# Nanobody recognition of an ACT domain-containing protein

The target is an ACT domain-containing protein from Actinomycetota, with the sequence: MLVLSGGNVDLLLLDQVLRHGLEAAGRYEAFAVRVPDVPGQLNRVTSAIAATGANVVAVDHGRQGIGLPFGYTEIRFEVETKSAEHYRELCDRLTNEGFDVID

The starting nanobody, numbered sequentially along its chain, is: EVQLVESGGGLVQAGGSLRLSCAASGFISGIHLGYWYRQAPGKEREWVAAIDADSITYYADSVKGRFTISRDNSKNTVYLQMNSLKPEDTAVYYCNVLGMIDSGTFYGYWGQGTQVTVSS

Computed backbone of the complex, before any changes:
């Protein structure tokens, strides 16, 4: 156990907890998809992710990014998968279903 | 703050049934995705079932035909009906939901888990 004191120490401890949490989670990945800006696209993507057994941790929907074609939107996801291989399977399935996966 | 409360776990003989419930409370406008996971002693957590916003259901191969996931949007609740239970189904069962906070933001929440024990 590390004994720390002072205000700057609190920030360093917080940074270490976040870093260890990210390492322990090891299998959290972030990506985006570009989809037509029409109703139902969020449901299509989230359903495809759920079908692989991957856990959708967060979604940020409705962003209009620089460089997006007119009529498209970008949806950002954070997911938890079992492994790097599971993540690649997820990305492959999304691509095979016609989604434009970024990163 | 959103809280998930699982219930319905317990001890049951092989071949029996249990129904798990997961009720979401707090500031949440709706459940977008519902999941059930389970973790047996000494094993990694594994996905069991999912239900999407259109109530389409998905299952792990090990539970297909025996388990049914469902939802009640008026109660912000997800269910898992478990039939034909086997000793291999013994685990702590966890509810996880992707909840809608506002029109553009969704976030995942976990329950504390409920024990299911299936005796032979």
């Amino acid at each position: 156990m590390l004994v720390l004191s002072g205000g700057n120490v609190d920030l360093l401890l917080l940074d270490q907890v976040l870093r260890h949490g990210l390492e322990a989670a090891g299998r959290y990945e972030a990506f985006a998809v570009r989809v037509p800006d029409v109703p139902g696209q969020l449901n299509r993507v989230t359903s495809a992710i759920a079908a692989t057994g991957a856990n959708v941790v967060a979604v940020d929907h409705g962003r209009q990014g620089i460089g997006l074609p007119f009529g498209y939107t970008e949806i950002r996801f954070e997911v938890e998968t079992k492994s790097a291989e599971h993540y690649r399977e997820l990305c492959d399935r999304l691509t095979n279903e016609g989604f434009d996966v970024i990163d | 703050e959103v809280q998930l409360v699982e219930s319905g776990g317990g001890l049951v003989q092989a071949g029996g049934s249990l129904r798990l419930s997961c009720a979401a409370s707090g500031f949440i406008s709706g459940i977008h995705l519902g999941y059930w996971y389970r973790q047996a002693p000494g094993k990694e957590r594994e996905w069991v079932a999912a239900i999407d916003a259109d109530s389409i259901t998905y299952y792990a191969d090990s539970v297909k035909g025996r388990f049914t996931i469902s939802r009640d949007n008026s109660k912000n609740t997800v269910y898992l009906q478990m039939n034909s239970l086997k000793p291999e189904d013994t685990a702590v069962y966890y509810c996880n939901v992707l909840g809608m906070i506002d029109s553009g933001t969704f976030y995942g929440y976990w329950g504390q888990g409920t024990q299911v024990t299936v005796s032979s």

All structures described here are computed, and every gain, loss or lack of effect is an estimate from calculation, not a measurement.

## The CDR3 strand and neighbouring positions

The first variant combines N96K and F106Y in the binder's CDR3, and the pair is predicted to strengthen binding. N96 only grazes target N55, whereas the longer lysine rests against it, hydrogen-bonds to it and reaches the backbone of target V56. Y106 does what the phenylalanine did, lying against target L42 and V59 and pairing its backbone with that of V59. Neither mutation can be credited separately, and both are carried forward in the parent, the best design so far.

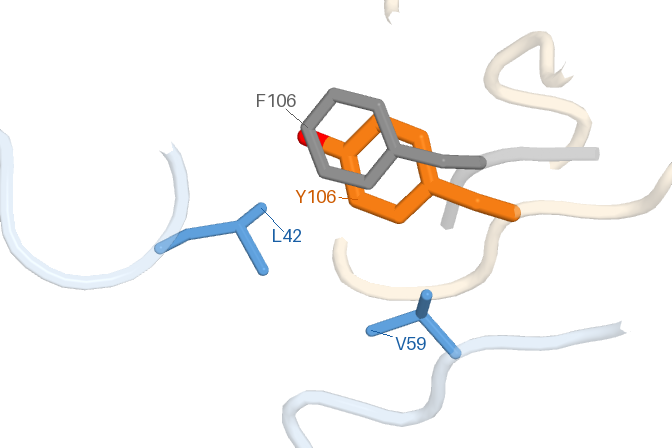
F106Y beside target L42 and V59, with the old side chain in gray, the new one in orange and target residues in blue. In every panel, a dashed line is a polar contact in that particular model; the text follows the consensus of the predictions, so the two can differ.

Y106V is predicted to be strongly deleterious. The parent's tyrosine covers the nonpolar side chains of target L42 and V59, but with valine no reliable complex is obtained. A short, branched side chain probably cannot span this patch, and the tyrosine stays.

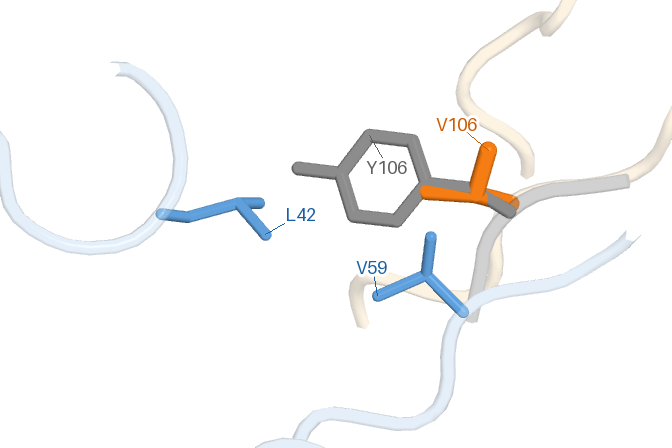
Y106V near target L42 and V59, with the variant superimposed on the parent's pose.

With Y58F in CDR2, predicted binding is essentially unchanged. The tyrosine lies against A51 of the target helix, and the phenylalanine touches S47 and A50 as well. The hydroxyl appears dispensable on this largely nonpolar surface, but the broader contact brings no clear gain, so the parent keeps Y58.

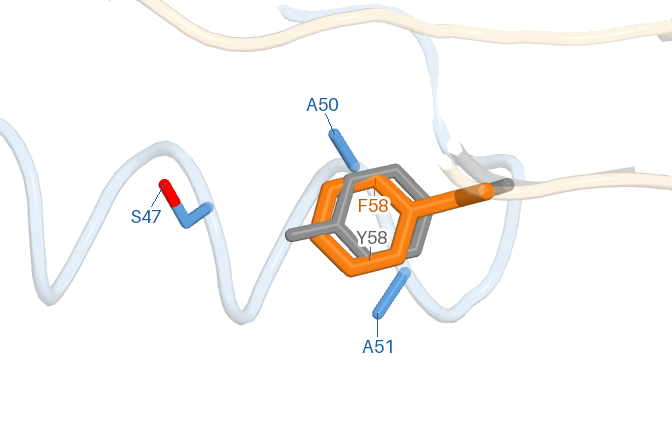
Y58F with target S47, A50 and A51.

Y107F, in CDR3, is predicted to be neutral. In the parent, Y107 makes only glancing contact with target V57, while the phenylalanine settles against target A58. An alanine offers a ring little surface to bury, which may be why the exchange matters so little. It is not adopted.

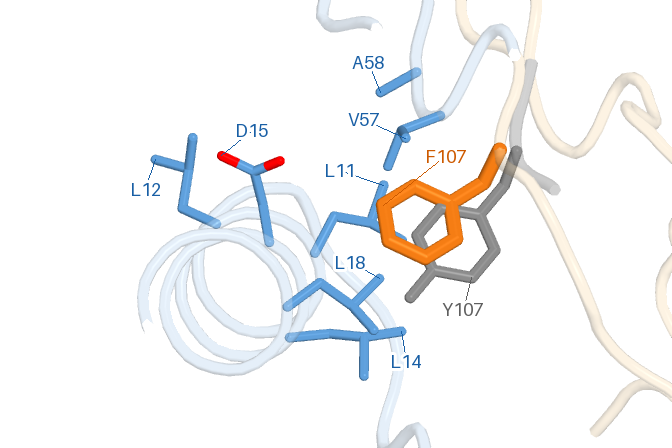
Y107F with target V57 and A58 and the nearby L11, L12, L14, D15 and L18.

The CDR2 mutation I56T is predicted to be harmless. Neither isoleucine nor threonine is in sustained contact with the target, so the added polarity has no evident partner there. The parent is retained.

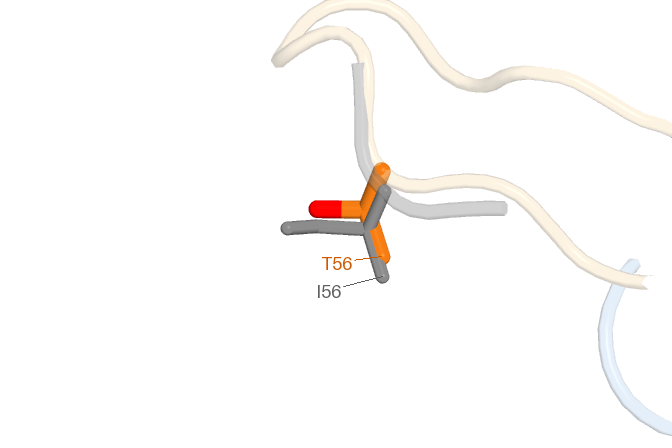
I56T, with no target residue near enough to be shown.

Y107R is predicted to be beneficial. Where the tyrosine merely brushes target V57, the arginine lies along target A58, hydrogen-bonds to the backbone of V59 and forms a salt bridge with D60. Its chemistry suits this strand, since the aliphatic stem can cover a small nonpolar residue while the positive tip reaches an acidic one. Given the neutral result with phenylalanine, which also contacts A58, the polar interactions are the likely source of the gain. This variant becomes the parent.

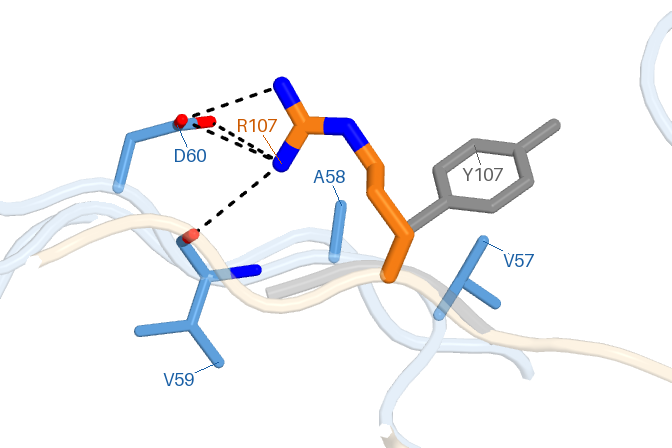
Y107R with target V57, A58, V59 and D60, the earlier binder superimposed on the new pose.

Predicted binding is reduced when Y106L and R107L are introduced together. L106 preserves the tyrosine's contacts with target L42 and V59, including the backbone pairing. L107, however, only skims target V57 and A58, and cannot supply the hydrogen bond to V59 or the salt bridge with D60. The contacts point to position 107, although a cost from the smaller side chain at 106 cannot be excluded. Neither mutation is kept.

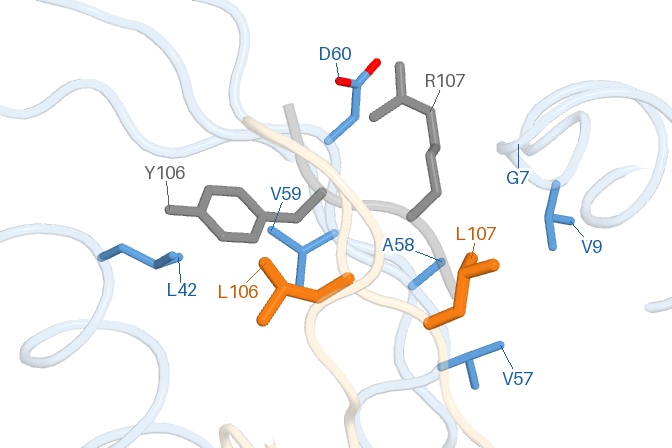
Y106L and R107L, with target residues including L42, V57, A58, V59 and D60.

The combination of T105N and R107N is predicted to weaken binding. At binder position 105, threonine and asparagine alike sit at the fringe of target V59 and D60. N107 makes only slight contact with target V57 and A58, and the arginine's interactions disappear. Although the effects are not separated, this suggests that polarity without length or charge is insufficient at 107. The parent stands.

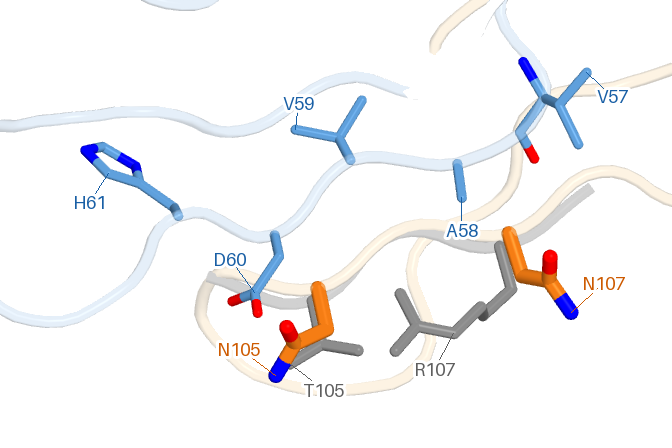
T105N and R107N along the target strand from V57 to H61.

D102S leaves predicted binding about the same. This CDR3 position has no persistent contact with the target as either aspartate or serine, so removing the charge breaks no evident interaction between the chains. D102 is retained.

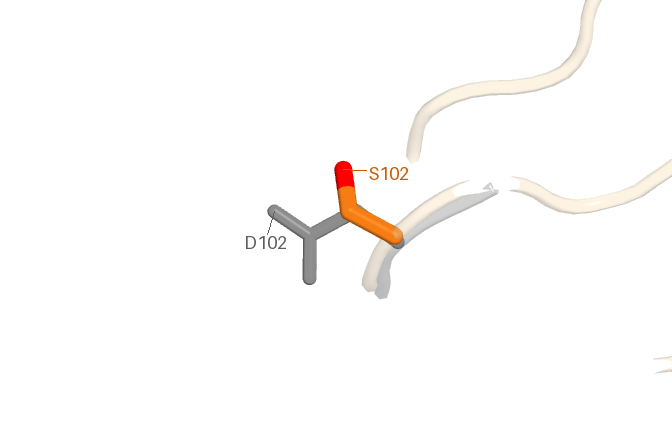
D102S, with the earlier binder superimposed on the new pose and no target residue close enough to draw.

T105I is also predicted to be neutral. Like the threonine, isoleucine remains marginal to target V59 and D60, and its extra nonpolar surface apparently finds little to cover. The mutation is not carried forward.

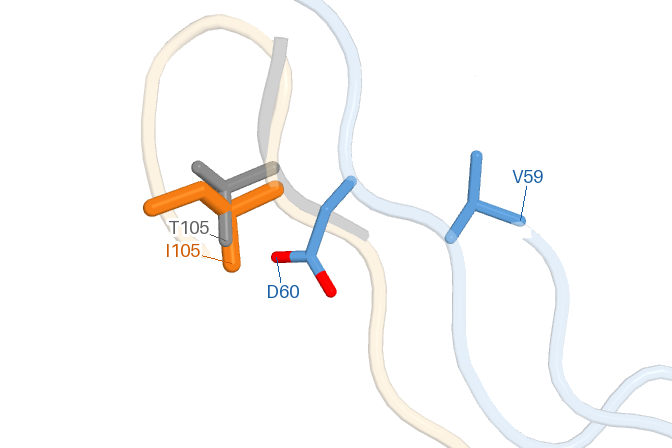
T105I next to target V59 and D60.

## Side chains around the target helix and adjoining strand

Together, Y58R in CDR2 and L98I in CDR3 are predicted to be very harmful. In the parent, Y58 rests on target A50 and A51, and L98 on target V56. The variant gives no dependable pose, so its contacts cannot be assessed. A charge may be ill suited to the alanines, or isoleucine's branch near the backbone may fit poorly against V56, but the loss cannot be assigned to either. Both mutations are discarded.

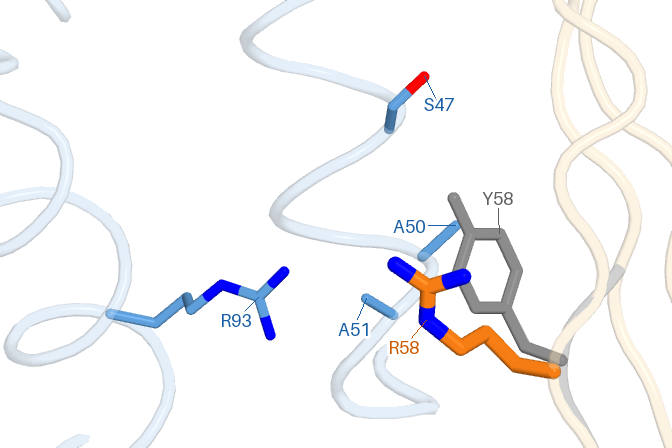
Y58R near target S47, A50, A51 and R93, with the variant placed on the parent's pose.

L33F, in CDR1, is predicted to weaken binding greatly. The leucine fits between T46 of the target helix and V56 of the strand, whereas the phenylalanine contacts T46 and S47, and the binder shifts. Binder H32 loses its packing and hydrogen bond with target T46, and binder Y35 loses its bond to the backbone of target A54. New contacts from binder D52 and D54 to target N43, and from binder Y58 to target S47, do not compensate. The ring is probably too bulky for the space, and L33 is kept.

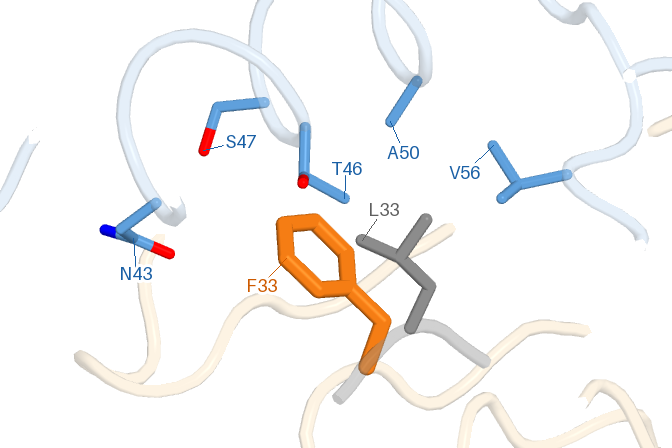
L33F among target N43, T46, S47, A50 and V56.

A large reduction in predicted binding follows Y35T, also in CDR1. The tyrosine lies against target N55 and hydrogen-bonds to the backbone of A54 and V56, while the threonine makes no lasting contact. Binder L33 also comes away from target T46 and V56, although binder A53 and D54 gain hydrogen bonds to target N43. Threonine has a hydroxyl too, but seems too short to deliver it to the target backbone. The parent keeps Y35.

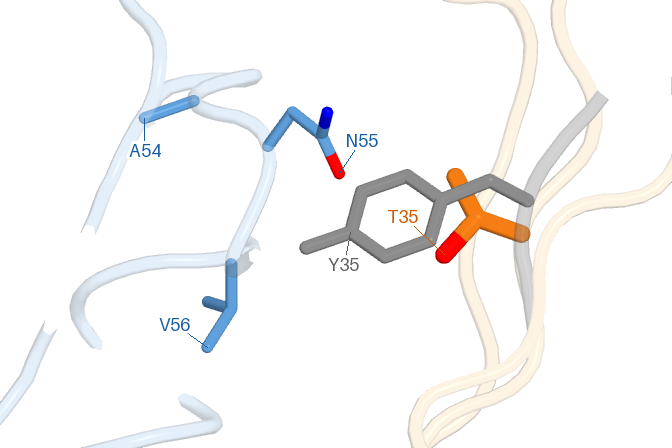
Y35T with target A54, N55 and V56.

## The target segment from A54 to V57

G108I is predicted to be severely deleterious. The parent's glycine, in CDR3, forms a backbone hydrogen bond with target V57, and the variant yields no credible binding pose. Such a close approach of the main chains may leave no room for a branched side chain, or the loop may need glycine's conformational freedom. The mutation is dropped.

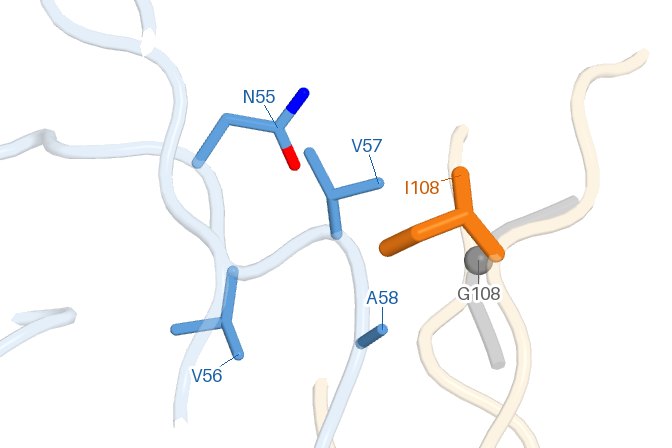
G108I beside target N55, V56, V57 and A58, with the variant overlaid on the parent's pose.

K96N, which restores the starting residue, is predicted to be helpful. The asparagine keeps a hydrogen bond to target N55 but gives up the lysine's packing on that residue and its bond to the V56 backbone. Meanwhile, binder Y35 gains contact with target A54, and binder framework residue Y37 gains a hydrogen bond to target N55. The shorter side chain may leave these tyrosines room to engage. The lysine, though accepted earlier as half of a favorable pair, is thus a liability in this background, and the variant becomes the parent.

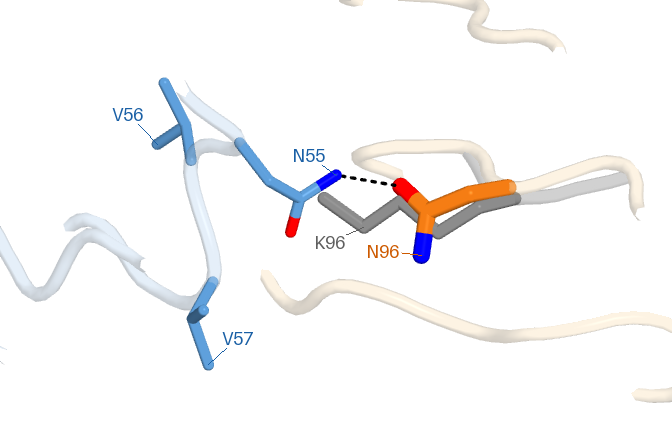
K96N with target N55, V56 and V57.

Predicted binding falls sharply with N96R. Like lysine, arginine lies against target N55 and hydrogen-bonds to both it and the V56 backbone. Again these additions coincide with the loss of binder Y35's packing on target A54 and binder Y37's bond to target N55. Long, positive side chains here appear to make their own contacts at their neighbours' expense, although the contacts alone do not explain why the penalty is so large. N96 stays.

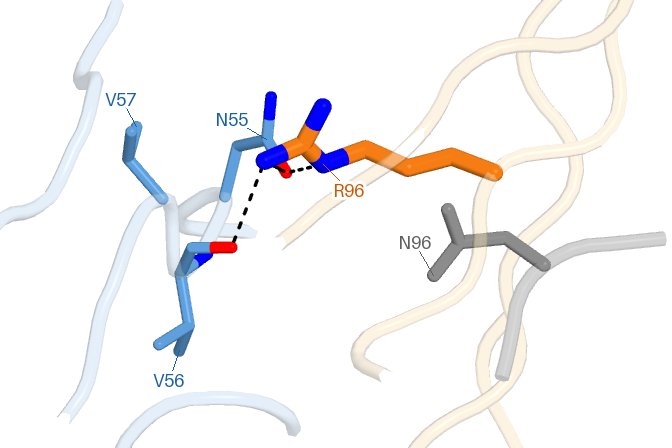
N96R with target N55, V56 and V57.

Y35D is predicted to be deleterious. The aspartate only grazes target A50 and N55, forfeiting the tyrosine's packing on A54 and N55 and its bonds to the backbone of A54 and V56. Binder L33 again leaves target T46 and V56, and binder E44 loses a salt bridge with target R27. Binder A53 and D54 gain hydrogen bonds to target N43, and binder Y58 touches target S47, without making up the deficit. As with threonine, the side chain is probably too short to do the tyrosine's work, and the parent is retained.

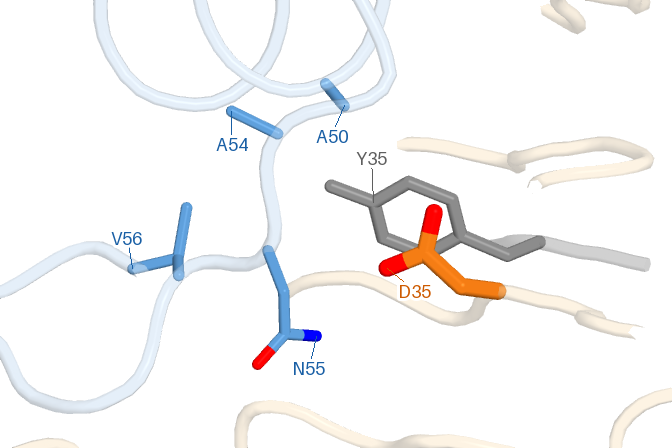
Y35D with target A50, A54, N55 and V56.

## The interface as a whole

The best design differs from the start only by F106Y and Y107R. It is predicted to bind far more strongly, through a confidently modelled interface, and its sequence is: EVQLVESGGGLVQAGGSLRLSCAASGFISGIHLGYWYRQAPGKEREWVAAIDADSITYYADSVKGRFTISRDNSKNTVYLQMNSLKPEDTAVYYCNVLGMIDSGTYRGYWGQGTQVTVSS

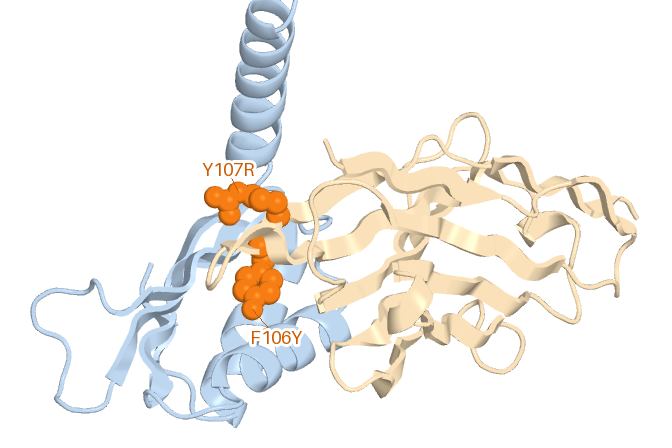
The final complex, with the target in pale blue, the binder in pale orange and the side chains that differ from the start as orange spheres.

The predictions favor a binder whose CDR3 runs alongside the target strand, with the backbones of binder G104, Y106 and G108 bonded to target H61, V59 and V57, respectively. Position 106 suits a large hydrophobic side chain over target L42 and V59; tyrosine and phenylalanine both fit, and their difference is never tested alone. Position 107 favors arginine, which reaches target D60, and position 108 is best left as glycine.

Around target N55 and V56, the preferred binder residues are tyrosine at 35, long enough to bond to the target backbone, and a compact asparagine at 96 that appears to leave room for Y35 and Y37. Against the target helix, the models favor leucine at 33 and accept either tyrosine or phenylalanine at 58. Binder H32 and D52 hydrogen-bond to target T46 and S47, binder L98 and W47 rest on target V56 and G53, and binder E44 and R45 form salt bridges with target R27 and E80, though none of these is mutated on its own. Binder positions 56, 102 and 105 tolerate the single mutations tried.

The changes to avoid in the binder are a bulky ring at 33, short side chains at 35, long positive ones at 96, valine at 106, loss of the arginine at 107, isoleucine at 108, and Y58R combined with L98I. New contacts at a mutated position are predicted to help most when the surrounding interactions survive.